Editing a nanobody against a Roadblock/LAMTOR2 domain protein

The target is a Roadblock/LAMTOR2 domain-containing protein from Thermoleophilia, or possibly one domain of it. Its sequence is: MRPPASTPALALRDLSELTTDVRAAIVLGTDGSLLAAEPERGDLGERLRELTLAVLEGADAAGGEPPTEVEIATQAGAVYVVRGKGSALALVAGRFTLSSLMRYDLRRMLADLGEGSG

The binder is a nanobody (VHH) that starts as: QVQLVESGGGLVQPGGSLRLSCAASGFDFDILFMAWFRQAPGKEREGVSWLGIRTGSTTYVDSVKDRFTISRHNANNTVYLQMNMLKPEDTAIYYCAAYVGRGGGRLLRLEAYWGQGTQVTVSS

The predicted pose of the binder on its target:
């Protein structure tokens, strides 16, 4: 059986097919580099990358064990950040997204990327 | 009562400087980061700079890097944005945001609180 043929870009496309209210998403590598962004528009991916890294750094500084999931409530919806062994995903969603299902899907996708990466 | 109050905006010529302040009060929860956002006429609100409260780490969008500096006064809950070498494209309403967290272990939930904004106009 072949390993999953997942790439960062394919993973983001698959995620957007799972929910209708995804507005933006990125995949970050172990060094924080931007591996993929959806949509690919101007500097949106880089701005979301900078936000994501700042959020994770702040969360790590909160004390205790660093979180692996961060949910930021906004007036228009939420931002979800999930990280694993070195990769991270960030997704901007509207207010009609079910947060627990979204985090589950993001966690699952992150696992698939880690299993499929070399 | 939770409050974020921005001040320090105004009219300045290109190449000039302004220092914005954001005073946070009434928070019963830990503020994890504070940030500056801006909104130019007809545009969506965008992030400008972020400060981790405990770590002191700072992040900037590329368009303001090396011109803007975010900092914090340790004796009070005031965050500053020093804006140097201002350009007409920096004209916007600048908003302070505080991100408050609850949680431990695997999941951190954040809520953003916003100030009312302060106008910065860069014009010859």
């Amino acid at each position: 059986m072949r390993p999953p043929a997942s790439t960062p870009a394919l993973a983001l496309r698959d995620l957007s097919e799972l929910t209708t209210d995804v507005r933006a998403a990125i995949v970050l590598g172990t060094d924080g580099s931007l591996l993929a962004a959806e949509p690919e528009r101007g500097d949106l991916g880089e701005r979301l990358r900078e936000l994501t890294l700042a959020v994770l750094e702040g969360a790590d500084a909160a004390g205790g064990e660093p979180p692996t999931e961060v949910e930021i409530a906004t007036q228009a919806g939420a931002v979800y950040v999930v990280r694993g062994k070195g990769s991270a995903l960030a997704l901007v969603a509207g207010r009609f997204t079910l947060s627990s299902l979204m985090r589950y899907d993001l966690r699952r996708m992150l696992a698939d990327l880690g299993e499929g990466s070399g | 009562q939770v409050q974020l109050v921005e001040s320090g905006g105004g009219l300045v010529q290109p190449g000039g400087s302004l220092r914005l302040s954001c005073a946070a009060s009434g928070f019963d929860f830990d503020i994890l980061f504070m940030a500056w956002f801006r909104q130019a006429p007809g545009k969506e609100r965008e992030g400008v700079s972020w400060l981790g409260i405990r770590t002191g780490s700072t992040t900037y969008v590329d368009s303001v890097k090396d011109r803007f500096t975010i900092s914090r006064h340790n004796a009070n809950n005031t965050v500053y944005l020093q804006m140097n070498m201002l350009k007409p494209e920096d004209t916007a309403i600048y908003y302070c945001a505080a991100y408050v967290g609850r949680g431990g272990g695997r999941l951190l939930r954040l809520e953003a609180y916003w100030g009312q904004g302060t106008q910065v106009t860069v014009s010859s």

The site takes in a helical stretch of the target from R47 to A62, a loop from E65 to T68 and a strand from E69 to A73, with R103 nearby on another helix. Residues are numbered sequentially along each chain, not by an antibody scheme. All structures here are computed, as is every verdict on whether an edit strengthens, weakens or preserves binding; nothing is measured. Each mutant is made from and compared with the parent, the best design so far.

What does L108V do? In the binder's CDR3, L108 rests against target A59, P67 and V70, and its backbone hydrogen-bonds to that of target E69 and E71.

Prediction: Predicted affinity falls, and the starting design remains the parent. The mutant cannot be placed on the target with confidence. Valine is shorter than leucine and branches closer to the backbone, so it may fail to reach the same nonpolar surface.

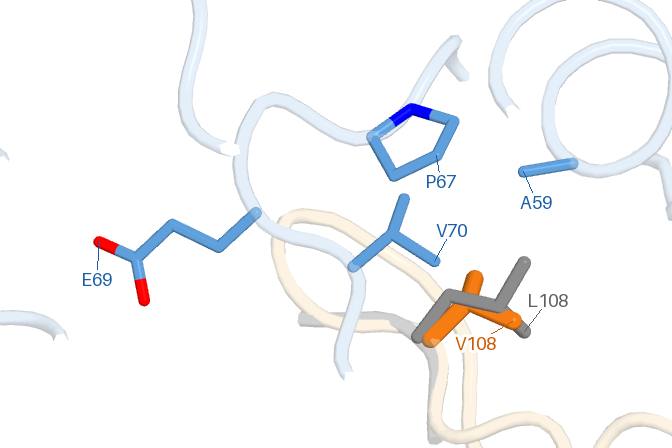
L108V beside target A59, P67, E69 and V70, with the old side chain gray, the new one orange and target residues blue. These views use one predicted model apiece and draw its polar contacts as dashes; the discussion ignores those that don't recur across predictions.

How does G105I fare? G105, also in CDR3, only grazes E65 and P67 in the target's loop.

Prediction: The edit is expected to hurt and is dropped. No reliable bound arrangement emerges. Glycine allows backbone shapes that other residues resist, and CDR3 may need that freedom here.

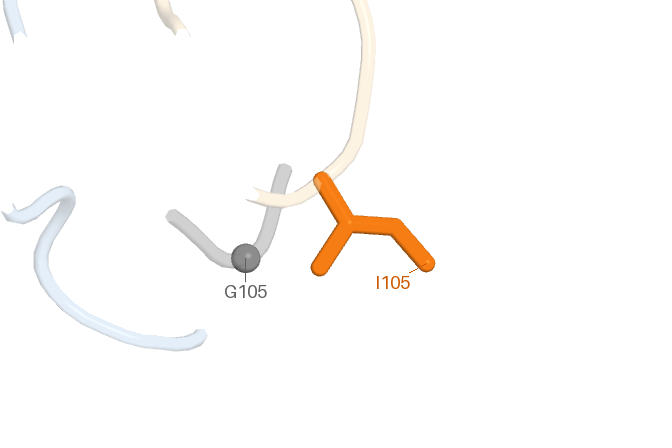
G105I, with no target residue near enough to be drawn.

What happens with A112L? Binder A112, late in CDR3, makes only faint contact with target A73.

Prediction: Predicted binding is improved, and this mutant becomes the parent. L112 forms a backbone hydrogen bond with target A73, which may help by extending the pairing between CDR3 and the target strand, although how the larger side chain encourages this is unclear. Elsewhere, binder T59 now touches target A54 and hydrogen-bonds to target E57, and binder V61 meets target E50. Binder R106 loses its salt bridge to target E69.

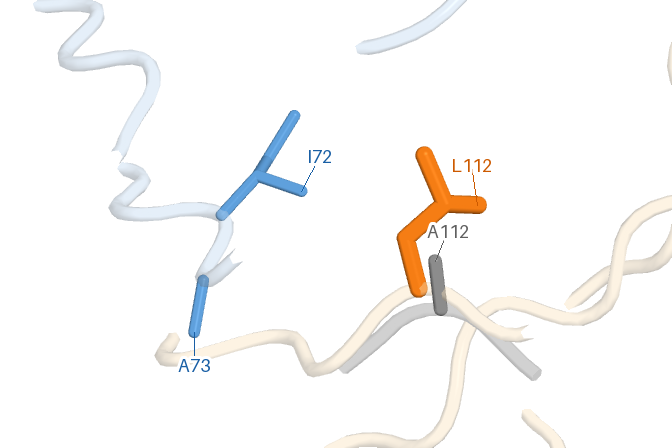
A112L with target I72 and A73.

What if L108Y puts an aromatic ring in CDR3? In the parent, L108 lies against target A59 and P67 and pairs its backbone with target E69 and E71.

Prediction: Tyrosine is predicted to be damaging, so leucine stays. The mutant's placement is too uncertain to read contacts from. The rigid ring is probably a poor fit for the space that leucine occupies.

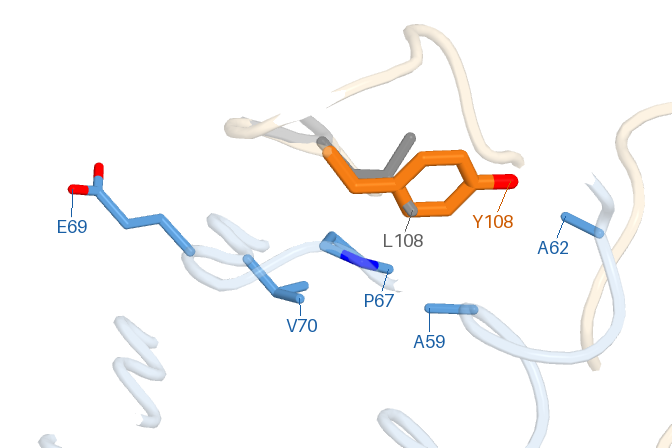
L108Y among target A59, A62, P67, E69 and V70.

And what of L108Q? This swaps the same leucine, next to target A59 and P67, for a polar residue of similar size.

Prediction: Predicted binding is reduced, and the parent stands. Q108 keeps the backbone bonds and the contact with target P67 but loses target A59. Taken with valine and tyrosine, this suggests that the position needs both leucine's shape and its nonpolar character.

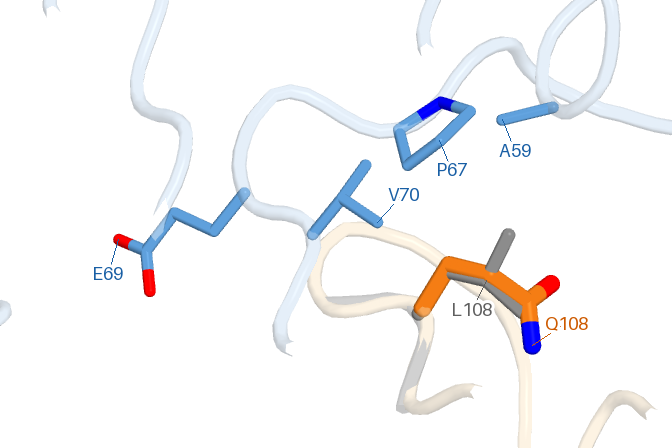
L108Q with target A59, P67, E69 and V70.

What is the effect of E111Q? The edit removes a negative charge from a CDR3 residue that just brushes target A73.

Prediction: Predicted affinity rises, and E111Q joins A112L in the parent. Q111 touches target A73 just as lightly, so the contacts do not explain the gain. One possibility is that a neutral residue is more comfortable near the acidic target strand, which carries E69 and E71.

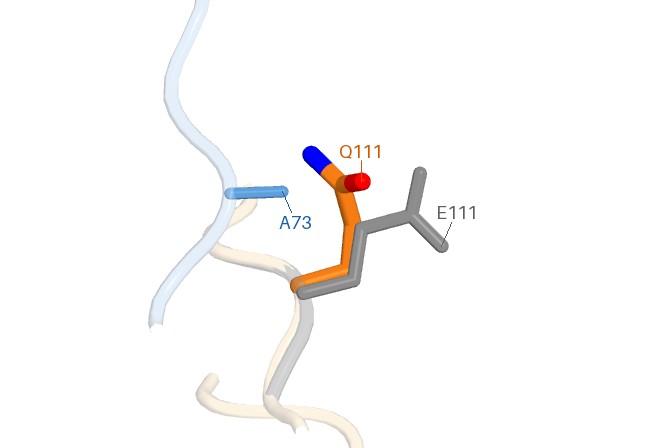
E111Q next to target A73.

How does CDR2 respond to S57R? Binder S57 sits at the fringe of contact with E57 and A61 on the target helix.

Prediction: Arginine is predicted to diminish binding and is not kept. Binder R57 leans on target E57 without forming a salt bridge, while binder E46 gains one with target R47. Confining a long, charged side chain may cost more than this contact returns.

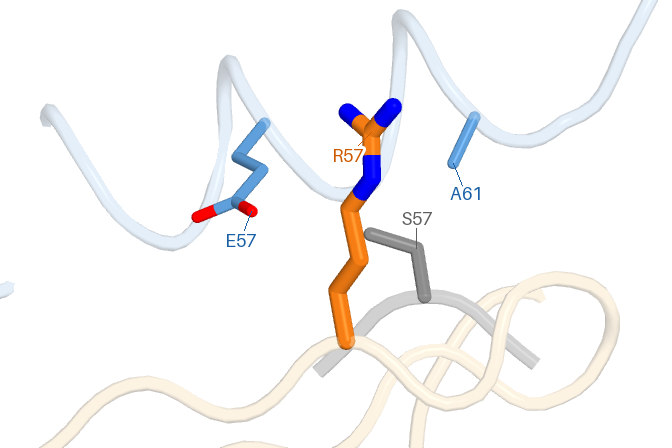
S57R facing target E57 and A61.

What does G105S bring? It adds a small polar side chain where the binder's glycine skims target E65 and P67.

Prediction: Predicted affinity falls, so glycine is retained. Serine makes the same faint contacts, which leaves the loss unexplained. Since small serine and bulky isoleucine both do worse, glycine's backbone freedom is a plausible reason.

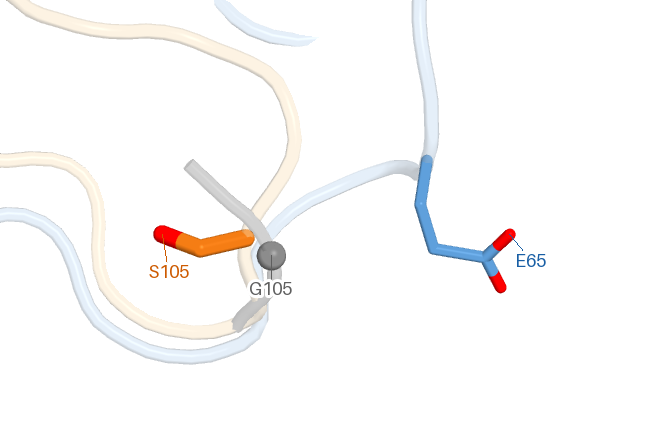
G105S near target E65.

How does L107F compare with the parent? L107 in CDR3 rests on target E69 and R103.

Prediction: Predicted binding is essentially unchanged, and the parent keeps leucine. F107 holds on to both neighbors and also reaches target E71. A larger nonpolar group seems to have little to gain among these charged residues.

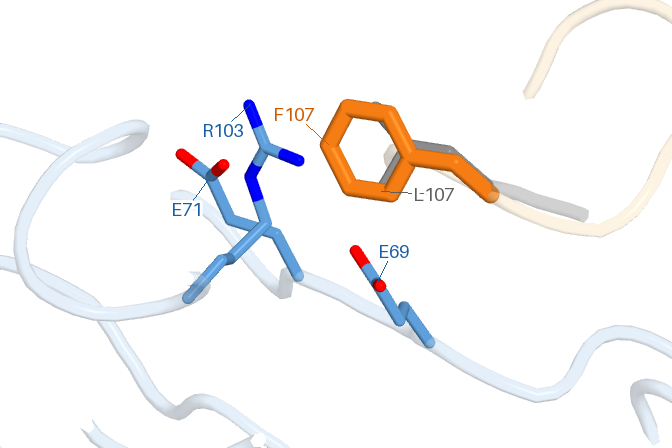
L107F with target E69, E71 and R103.

What follows from R106K, which trades one positive side chain for another? Binder R106 hydrogen-bonds, backbone to backbone, with target T68 and E69.

Prediction: The swap is predicted to be tolerated, with no clear gain, and is not carried forward. K106 makes the same bonds, presumably because they depend little on which of the two side chains is attached.

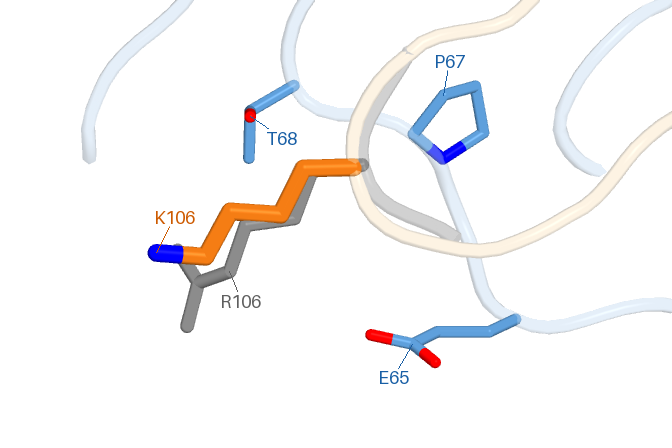
R106K beside target E65, P67 and T68.

What happens when T58G removes a CDR2 side chain? T58 has only a glancing contact with target E57.

Prediction: Predicted affinity stays about level, and the parent is retained. G58 has no lasting contact with the target, and the threonine probably contributes little to begin with.

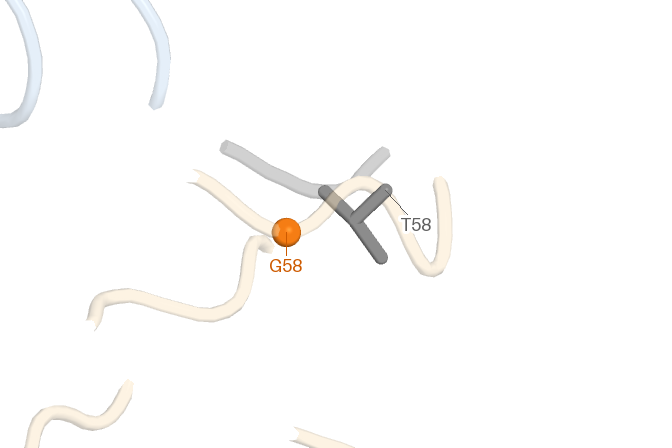
T58G, with no target residue close enough to show.

What about S57W? A large aromatic side chain replaces the CDR2 serine that lightly touches target E57 and A61.

Prediction: The edit is predicted to boost binding greatly, and the parent becomes S57W+E111Q+A112L. W57 lies across target A54, E57, G58 and A61. The alanines and glycine likely leave a shallow patch on the helix that suits a broad, flat ring better than a small serine or a flexible, charged arginine.

Other contacts move too. In the binder's framework, R45 gains a backbone hydrogen bond to target R47, and E46 settles against that arginine while coming close to the like-charged target D43. Binder L32, F33 and T55 lose their contacts with target A62, V55 and A61, respectively.

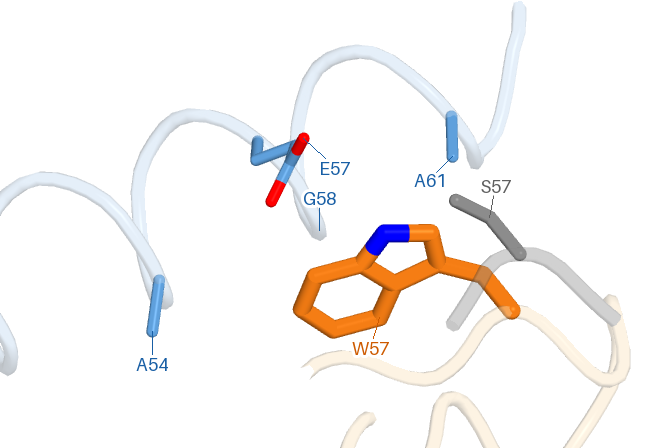
S57W with target A54, E57, G58 and A61.

What does L110P do in CDR3? L110 sits against target I72 and forms backbone hydrogen bonds with target E71 and A73.

Prediction: Predicted affinity falls steeply, and the edit is discarded. The mutant has no dependable position on the target. Proline lacks a backbone amide hydrogen and fits poorly within a strand, so it probably disrupts the pairing.

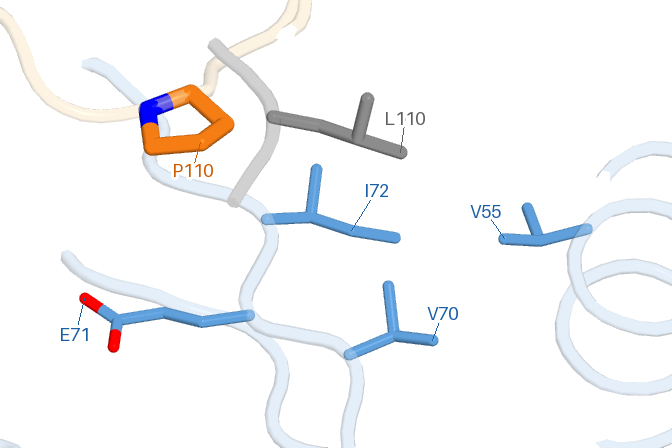
L110P laid onto the parent's pose, with target V55, V70, E71 and I72.

What comes of adding a positive charge with L107K? Binder L107 lies against acidic E69 and basic R103 of the target.

Prediction: Lysine is expected neither to help nor to hurt, and the parent stays. K107 keeps the contact with target E69 and loses that with R103, while binder F33, T55 and R106 pick up contacts with target A59, A62 and E65, respectively. With leucine, phenylalanine and lysine faring alike, this side chain appears to matter little.

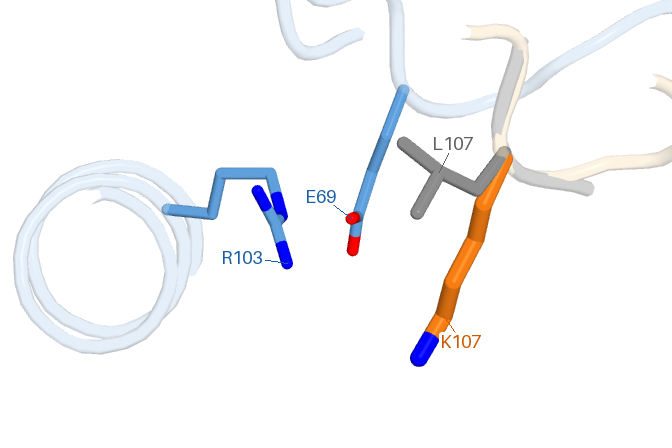
L107K with target E69 and R103.

How does L110V fare? It shortens the binder leucine that touches target I72 and pairs its backbone with target E71 and A73.

Prediction: Predicted binding is sharply reduced, and leucine is kept. V110 retains those contacts, but the nanobody shifts on the target. Binder F33 moves from target G58 to A54 and V55, and binder R54 meets target A61. Framework F37 and E44 lose touch with target L51 and R47, respectively. Leucine's reach may set how the whole nanobody sits, in a way that neither valine nor proline reproduces.

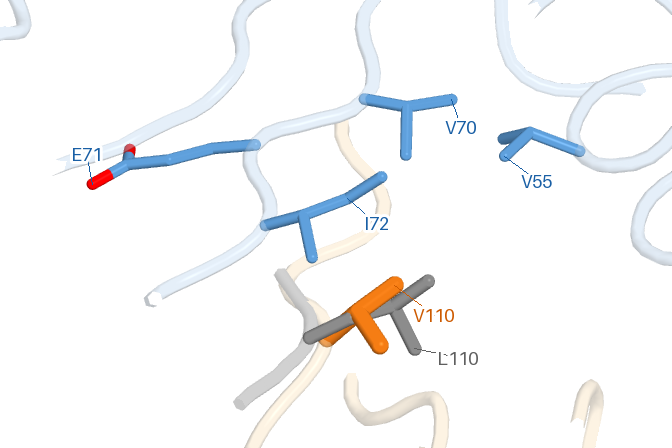
L110V among target V55, V70, E71 and I72.

The best design overall is S57W+E111Q+A112L, with a confidently modelled interface and predicted binding far better than at the start. Its sequence is: QVQLVESGGGLVQPGGSLRLSCAASGFDFDILFMAWFRQAPGKEREGVSWLGIRTGWTTYVDSVKDRFTISRHNANNTVYLQMNMLKPEDTAIYYCAAYVGRGGGRLLRLQLYWGQGTQVTVSS

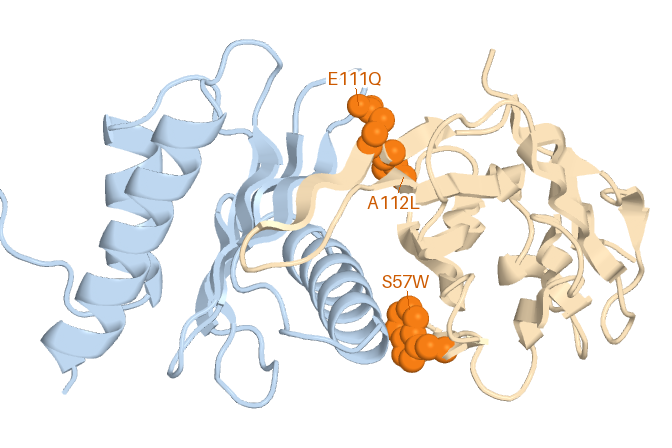
The whole final complex, with the target pale blue, the binder pale orange and the side chains of S57W+E111Q+A112L as orange spheres.

What does this target want from a binder? The predictions favor a CDR3 that runs alongside target T68 to A73, held by backbone hydrogen bonds from binder positions 106, 108, 110 and 112. Leucine is the best residue tried at 108, against target P67 and V70, and at 110, against target I72. Leucine is also preferred to alanine at 112, and neutral glutamine to glutamate at 111. In the final complex, binder L112 touches target T74 and binder Q111 hydrogen-bonds to the backbone of target A73. Binder R109 forms a salt bridge with target E71, though no mutant tests its worth.

On the target helix, the predictions favor a broad aromatic ring, with tryptophan at binder position 57 covering the patch around target G58. There is latitude at binder 107, which accepts phenylalanine or lysine, at 106, which accepts lysine, and at 58, which accepts glycine. The predictions argue against arginine at 57, isoleucine or serine in place of G105, a shorter, aromatic or polar residue at 108, and above all proline or valine at 110.